The starting design is a 123-residue nanobody that sits against the beta strands of a phosphotransferase from Acetobacteraceae. Its CDR3 loop runs alongside one strand, backbone to backbone, while CDR1, CDR2 and part of the framework cover the neighbouring surface. Every structure and outcome here is computed, with no binding measurement behind it.

The target: MLTRDDILRHIPHQGASCLLDAATRWDETSLEATTRLHNVPANPYRVADHLPPITGIEMAMQAAALHGALTAHETRQGWLTSVRDVLIHCDRLDNPAWDSLTIIVTRKHQAHSGMIYDFTLTAPSAGLLLGGTGTVMLPTDKPS

The starting nanobody: EVQLLESGGGEVQPGGSLRLSCAASGFTISDYYMSWYRQAPGKQREWVSTISLSGTATYAESVKGRFTISRDNAKNTLYLQMSSLRAEDTAVYYCAKFESGRGVIVRNGELYWGQGTLVTVKP

Structure prediction before any mutation:
């Protein structure tokens, strides 16, 4: 299990911009993370006093970055270039009935120039809040 | 027309196993997010597990490690393999299809429900 301090050492997101509290388990293809930060009023992603569902995609991208750092020793900072097959099944992420949210990312493809991850965001009892597939591009390196 | 037909429920001793099936018609099961939910007597329906379009599975904490969601695309059927069953798993289990779609973004889509299949774990 990785704590929030451990996560901060592996991804570029720092302070309140890190949306993950823990990584509970991972293997070569997937990582499971949790957060309680969806209910924090000071969360910088809030708009008009609520946390929009699309912030779940950012949670997923942070989990994917963490997974890449842990499993492929990936140190390059990537960026999300596209999403597809997106389902949003909630109006907002902040909900006191949902004590924590679970983020699962699964790597479907890896190349030097980028990666493809499936992602889901789930809540206790309610189930799937958000799902999709994201393409993350990595800068190409030209050593020497 | 969309139909979801659950089967495989029944009585089982504590620690036992069951496999639930959800035969789907009217759509291709792998094009949609699919879930299992359950409802115990006197309780609200609760989420059990979800499988994504690409086959990624997620589970409620109470069933993690004991239940496995899967699908057989050739038979257009969703499964829930249940093991190490406990009295608290007694419920009507429902298959659910999200109004999702390959290649699109769907917001606040409806859920389509099956009729349910009863699982009873003896005390």
């Amino acid at each position: 299990m990785l704590t929030r301090d451990d996560i901060l050492r592996h991804i570029p997101h720092q302070g309140a911009s890190c949306l993950l509290d823990a990584a509970t388990r991972w293997d070569e293809t997937s990582l499971e993370a949790t957060t309680r930060l969806h209910n924090v009023p000071a969360n910088p992603y809030r708009v008009a006093d609520h946390l929009p569902p699309i912030t779940g995609i950012e949670m997923a991208m942070q989990a994917a970055a963490l997974h890449g750092a842990l499993t492929a020793h990936e140190t390059r900072q990537g960026w999300l270039t596209s999403v597809r097959d997106v389902l949003i099944h909630c109006d907002r992420l902040d909900n006191p009935a949902w004590d924590s949210l679970t983020i699962i990312v699964t790597r479907k493809h890896q190349a030097h120039s980028g990666m493809i991850y499936d992602f889901t965001l789930t809540a206790p009892s309610a189930g799937l809040l958000l799902g999709g597939t994201g393409t993350v591009m990595l800068p190409t390196d030209k050593p020497s | 027309e969309v139909q979801l037909l659950e089967s495989g429920g029944g009585e089982v001793q504590p620690g036992g196993s069951l496999r639930l099936s959800c035969a789907a018609s009217g759509f291709t099961i792998s094009d949609y997010y699919m879930s299992w939910y359950r409802q115990a007597p006197g309780k609200q329906r609760e989420w059990v597990s979800t499988i994504s379009l690409s086959g990624t599975a997620t589970y409620a904490e109470s069933v993690k490690g004991r239940f496995t969601i899967s699908r057989d695309n050739a038979k257009n059927t969703l499964y829930l393999q249940m093991s190490s069953l406990r009295a608290e798993d007694t419920a009507v289990y429902y298959c659910a299809k999200f109004e999702s779609g390959r290649g699109v973004i769907v917001r606040n889509g409806e859920l389509y429900w099956g009729q349910g299949t009863l699982v009873t774990v003896k005390p």

Residues are numbered sequentially along each chain, with no antibody scheme. Binder V104, V106 and N108 form backbone hydrogen bonds with the target's strand at V86 and I88, and binder Y33 and F98 rest on target L87 and L128. CDR2 reaches the target's K108 and D118. In the framework, W47 lies against target T122, S125 and G127, and K64 forms a salt bridge with target E32.

Trial 1 makes the swaps Y33G and F98Y. Binder Y33 hydrogen-bonds to the target backbone at D85 and G132 and touches L87, L128 and G131, while binder F98 contacts target L87, H89 and L128. Is this variant expected to bind more strongly?

Prediction: No, it's a far weaker binder. It cannot be placed reliably on the target, so its contacts are unknown. Glycine discards both the ring and the hydroxyl of Y33, a likely cost, though the added hydroxyl at 98 may also matter. The starting design stays.

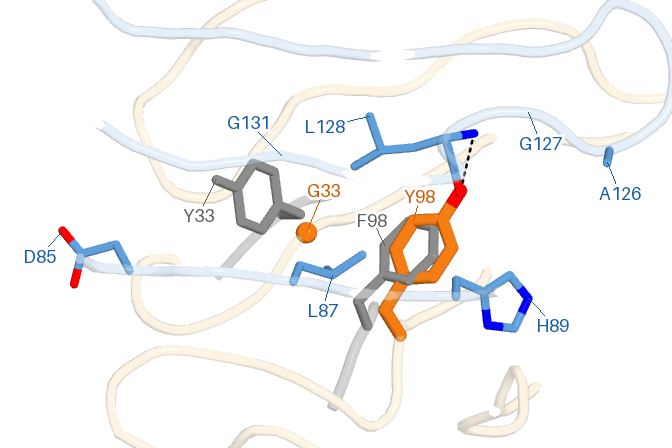
Y33G and F98Y near target D85, L87, H89 and L128, with old side chains in gray, new ones in orange and target residues in blue. The close-ups each come from a single predicted structure, whose polar contacts are dashed; the text goes by what most predictions agree on, which may be fewer bonds.

Trial 2 puts S54E and T58S into CDR2. Binder S54 hydrogen-bonds to target D118 and, through its backbone, to K108, while T58 leans on target I104. Do these swaps weaken or strengthen modelled binding?

Prediction: They weaken it greatly, and neither is kept. No dependable pose emerges. A longer, negatively charged glutamate beside the target's D118 could cause both crowding and repulsion, but its effect cannot be separated from that of T58S.

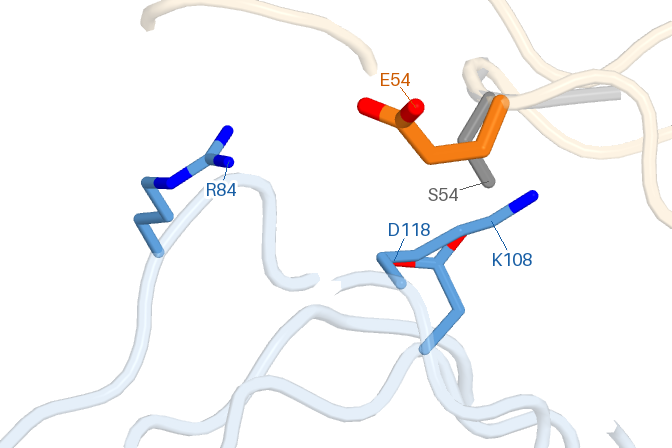
S54E near target R84, K108 and D118, with the variant laid onto the earlier design's pose.

Trial 3 pairs T50S with V106Y. Binder T50 grazes target L128, and V106, in CDR3, pairs its backbone with target V86 and I88 while touching L87. Assume both swaps are introduced. Is binding predicted to drop?

Prediction: Yes, sharply, so the starting design stands. The variant's position is too uncertain to read contacts from. Valine suits an extended strand, and a bulky tyrosine may not fit in the middle of this pairing, although T50S could contribute.

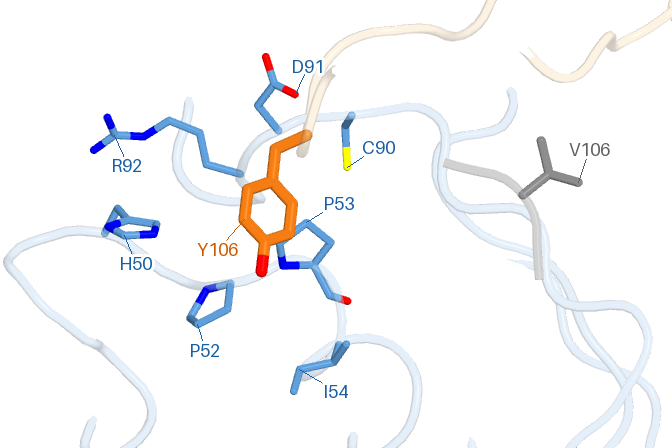
V106Y laid onto the earlier design's pose, near target H50, P52, P53, I54 and C90.

Trial 4 tries T58A and V104T. Binder T58 rests on the target's I104, and the binder's own V104 shares a backbone hydrogen bond with target V86. Would this variant be expected to lose its grip?

Prediction: No, its grip would tighten, making it the best design so far. A58 only brushes target I104, T120 and T122, and T104 keeps the backbone bond to V86. Threonine offers valine's strand-friendly shape with more polarity, but the contacts do not explain the gain or show which swap supplies it.

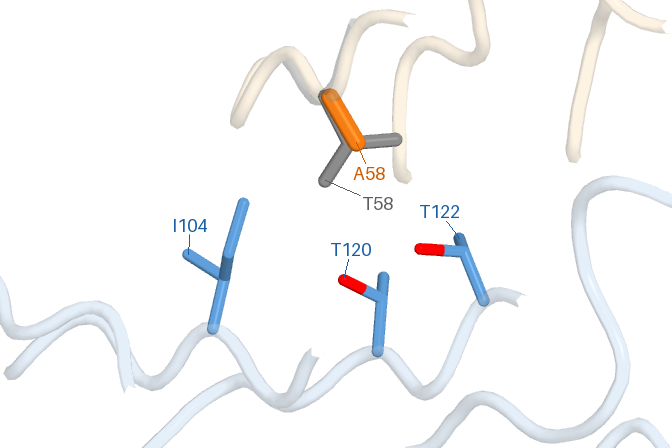
T58A beside target I104, T120 and T122.

Trial 5 makes one swap in CDR3, R107I. In the best design so far, R107 has only glancing contact with target I88. Is the R107I variant predicted to be the better binder?

Prediction: Yes, predicted better, and I107 is carried forward. The isoleucine settles against target I88, while elsewhere binder T56 loses a hydrogen bond to target D118. A branched, hydrophobic side chain probably suits both the extended backbone and the nonpolar neighbour better than a flexible, charged arginine does.

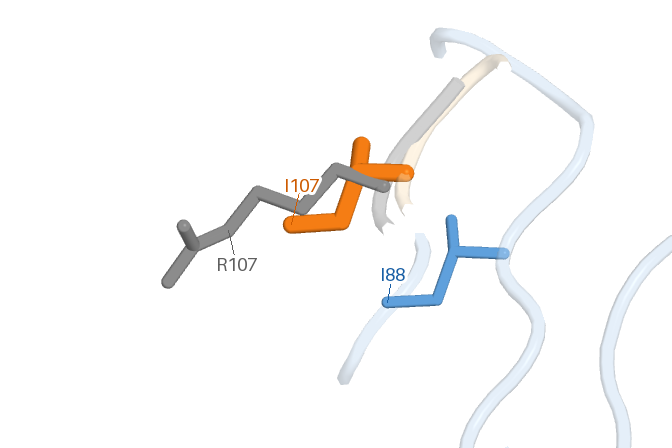
R107I beside target I88.

Trial 6 combines S54G and G109P. Binder S54 now sits against target K108 and D118, hydrogen-bonding to the latter, and G109 just reaches target H89. Is this variant a stronger binder in the model?

Prediction: No, it binds about as well, and is set aside. G54 makes a backbone hydrogen bond to target K108, and P109 meets target L87. Binder T56 gains a hydrogen bond to target D118 and contact with I104 and T120, but binder Y37 loses its bond to the backbone of target A126. The gains and losses may cancel.

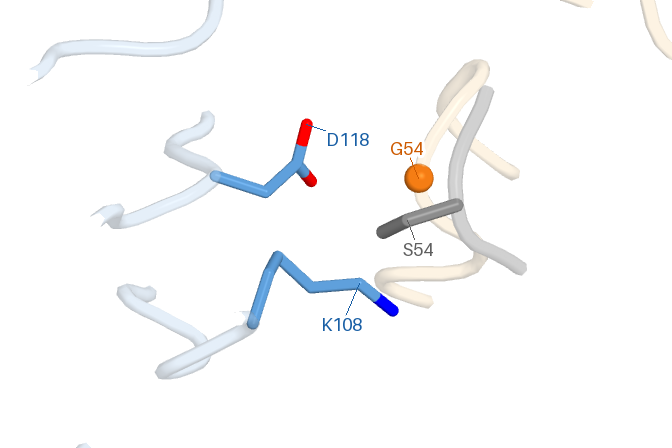
S54G beside target K108 and D118.

Trial 7 brings F98L and G103D to CDR3. The ring of F98 touches target L87, H89 and L128, and the backbone of G103 hydrogen-bonds to target D85. Does the pair weaken or strengthen computed binding?

Prediction: It weakens binding, and both swaps are dropped. L98 still reaches L87 and L128 but misses H89. D103 keeps the backbone bond while placing a negative charge beside D85, and binder R102 ends up near the similarly charged target R84. Reduced packing and charge repulsion are both plausible causes.

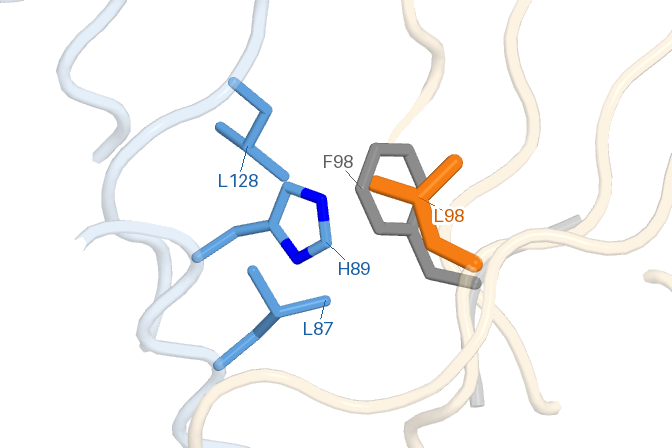
F98L among target L87, H89 and L128.

Trial 8 is T104R alone. Binder T104 currently pairs its backbone with target D85 and V86. Suppose arginine takes its place. Is binding predicted to fall?

Prediction: No, it's predicted to stay level, so T104 remains. R104 keeps the backbone bond to V86, though not the one to D85. That such a different side chain is tolerated suggests this position works mainly through its backbone.

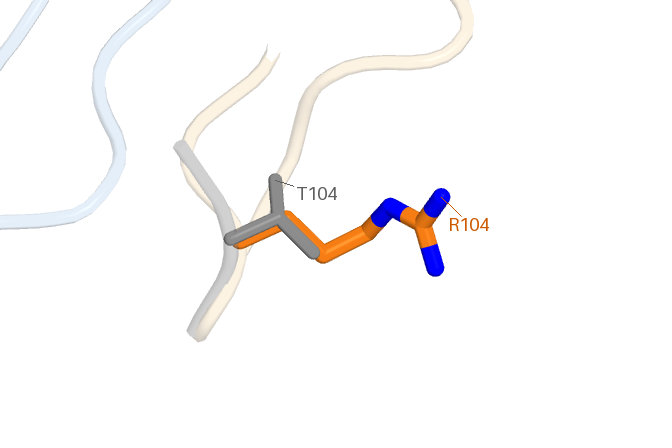
T104R, with no target residue close enough to be drawn.

Trial 9 introduces A58T and T104P. Binder A58 lightly touches target I104 and T122, while T104 has its backbone bonds to target D85 and V86. Would this variant's modelled grip loosen?

Prediction: Yes, and by a lot, so neither swap stays. T58 makes the same light contacts as alanine, but P104 loses the pairing and only skims V86. Binder G103 gains a bond to the backbone of target D85, and binder S100 loses contact with target L87. Proline has no amide hydrogen to donate to a neighbouring strand, which makes it the likelier culprit.

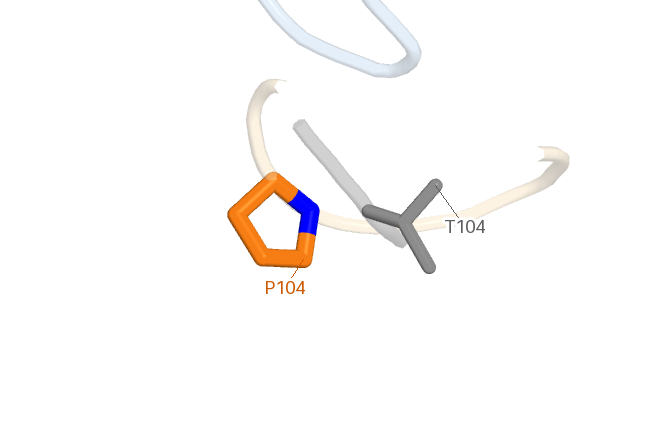
T104P, with no target residue near enough to appear.

Trial 10 tests S54T with I107T. Binder S54 contacts target K108 and hydrogen-bonds to D118, and I107 lies against target I88. Is this variant predicted to be the better binder?

Prediction: No, predicted far worse, and it is discarded. The contacts do little to explain this. T54 hydrogen-bonds to both K108 and D118, and T107 still meets I88. Binder T56 and G109 gain bonds to target D118 and H89 respectively, while binder N108 loses one to the backbone of target C90. Extra bulk at 54 or a less hydrophobic partner for I88 might outweigh the added bonds.

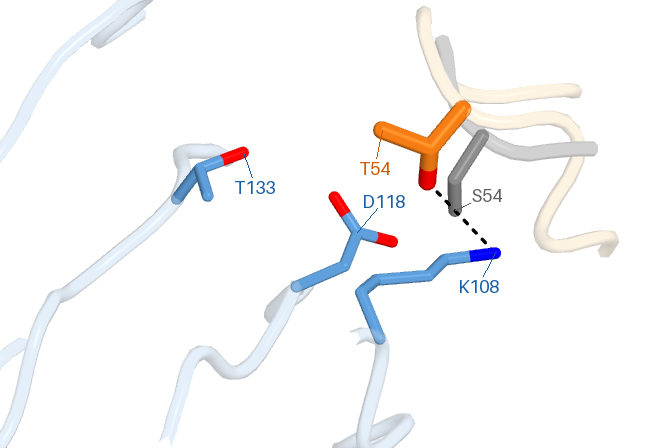
S54T near target K108, D118 and T133.

Trial 11 applies F98P and T104I. Binder F98 covers target L87, H89 and L128, and T104 is paired with the target backbone at D85 and V86. Is the resulting variant expected to bind more strongly?

Prediction: No, it's much weaker, and the best design so far is unchanged. P98 retains only L87, the binder's new I104 loses the pairing and hardly reaches V86, and binder S100 comes away from target L87. Proline may both remove aromatic packing and distort CDR3, but the two swaps cannot be judged separately.

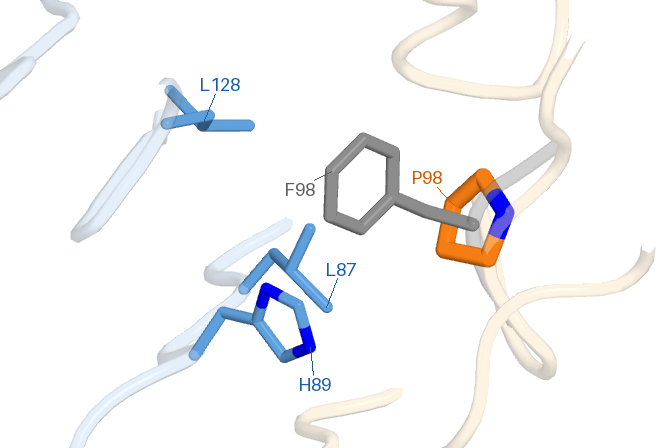
F98P among target L87, H89 and L128.

Trial 12 changes two CDR2 neighbours with L53I and S54G. Binder L53 rests on target D85, and S54 touches target K108 and hydrogen-bonds to D118. Do these swaps weaken or strengthen predicted binding?

Prediction: They strengthen it, and both join the best design so far. I53 stays against D85, and G54 bonds to K108 through its backbone. As in trial 6, binder T56 picks up target I104, T120 and a hydrogen bond to D118, although here binder S100 loses target L87. Glycine may let the loop settle closer, but since it is not tested alone, I53 may share the credit.

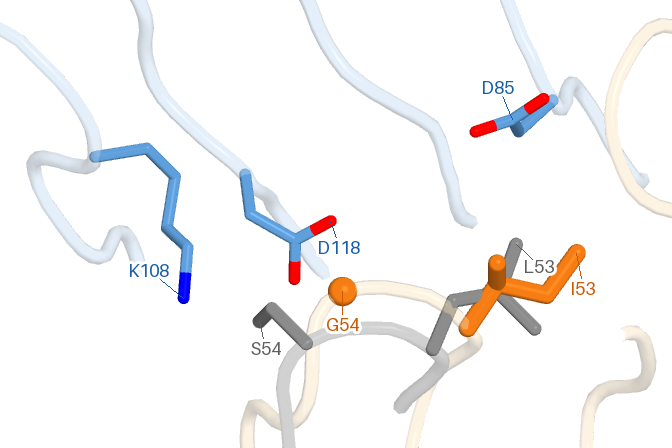
L53I and S54G near target D85, K108 and D118.

Trial 13 is the single swap I105W. Binder I105 sits within the paired stretch of CDR3, against target V86. With tryptophan there, is binding predicted to drop?

Prediction: Yes, predicted to drop, so I105 stays. W105 still contacts V86, and binder S100 regains target L87, so the contacts offer no clear cause. The large ring may simply fit this strand less well than a compact, beta-branched isoleucine.

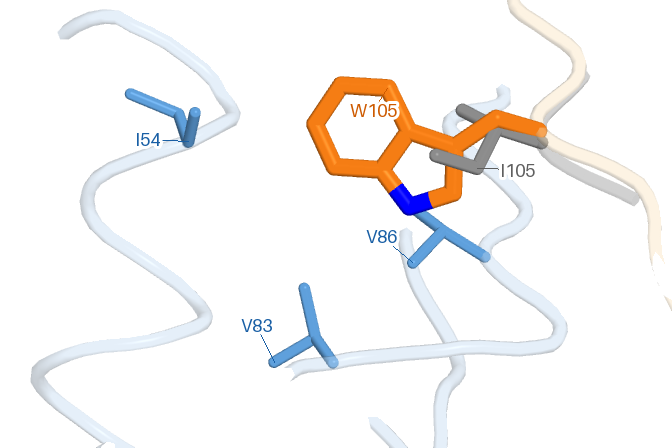
I105W near target I54, V83 and V86.

Trial 14 couples T56I with R102Y. Binder T56 touches target I104 and T120 and hydrogen-bonds to T106 and D118, while R102 lies near the positive charge of target R84. Would this variant be expected to lose grip?

Prediction: Yes, its grip would loosen, and it is not kept. Y102 removes the like-charge pairing and rests on target D85. I56 touches target I104, T106, D118, F119 and T120 but makes no hydrogen bonds to them. Binder S52 also loses its bond to target D118, and binder N108 its bond to the backbone of target C90. Covering polar groups with a side chain that cannot bond to them is a plausible cost, though R102Y may play a part.

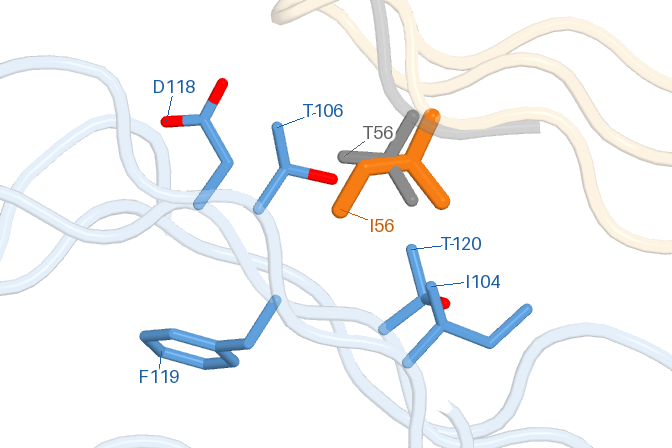
T56I among target I104, T106, D118, F119 and T120.

Trial 15 makes the swap G103Q. Binder G103 hydrogen-bonds to target D85 through its backbone. Is the G103Q variant predicted to be the better binder?

Prediction: No, predicted comparable, and glycine stays. Q103 preserves the backbone bond, while elsewhere binder K64 comes near the like-charged target R25. There appears to be room for a neutral side chain here, so size at 103 is unlikely to explain the loss in trial 7.

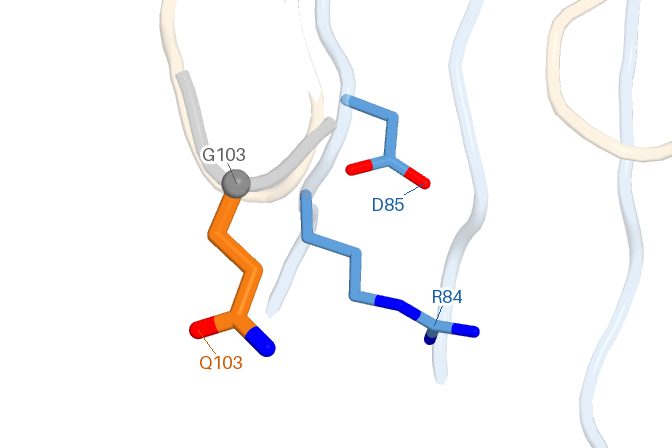
G103Q beside target R84 and D85.

Trial 16 alters CDR2 with T50I and T56Q. Binder T50 now rests on target L128, and T56 contacts target I104 and T120 while bonding to T106 and D118. Is this variant computed to bind more strongly?

Prediction: No, it's a weaker binder, and both threonines remain. I50 still meets L128. Q56 touches target I104 and hydrogen-bonds to its backbone and to T106 and T120, but neither Q56 nor binder S52 bonds to target D118. The echo of trial 14 suggests that this aspartate needs its partners, although T50I could also contribute.

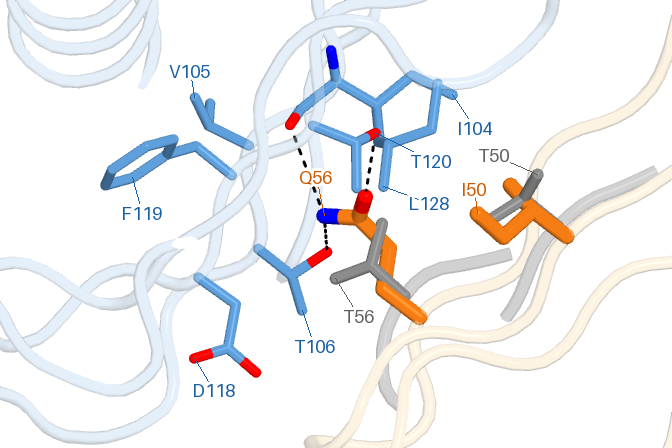
T50I and T56Q near target I104, T106, D118, T120 and L128.

The best design overall comes from trial 12 and carries L53I, S54G, T58A, V104T and R107I. It is predicted to bind far better than the starting nanobody, and its interface is modelled with confidence.

The final nanobody: EVQLLESGGGEVQPGGSLRLSCAASGFTISDYYMSWYRQAPGKQREWVSTISIGGTAAYAESVKGRFTISRDNAKNTLYLQMSSLRAEDTAVYYCAKFESGRGTIVINGELYWGQGTLVTVKP

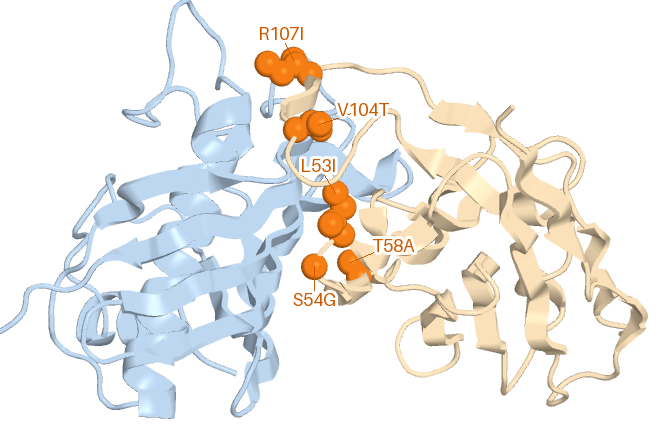
The whole final complex, with the target in pale blue, the binder in pale orange and the side chains that differ from the start as orange spheres.

For this target, the predictions favor a CDR3 that behaves like an extra beta strand, with binder positions 104, 106 and 108 bonding to the target backbone between D85 and I88. Threonine and arginine both serve at 104, while compact, branched hydrophobic residues suit 105 to 107. Isoleucine at 107 is the one improvement traced to a single swap. Beside this strand, the favored designs keep aromatic Y33 and F98 over target L87 and L128, along with the framework contacts of Y37, W47 and K64, which no swap tests.

In CDR2, the predictions lean toward small residues, glycine at 54 and alanine at 58, with isoleucine at 53 and the hydroxyls of S52 and T56 bonding to target D118. They argue against proline at binder 104, large aromatics at 105 or 106, losing the rings at 33 or 98, larger side chains at 54 or 56, and acidic residues beside target D85 or D118. Apart from tryptophan at 105, these cautions are inferred from paired swaps.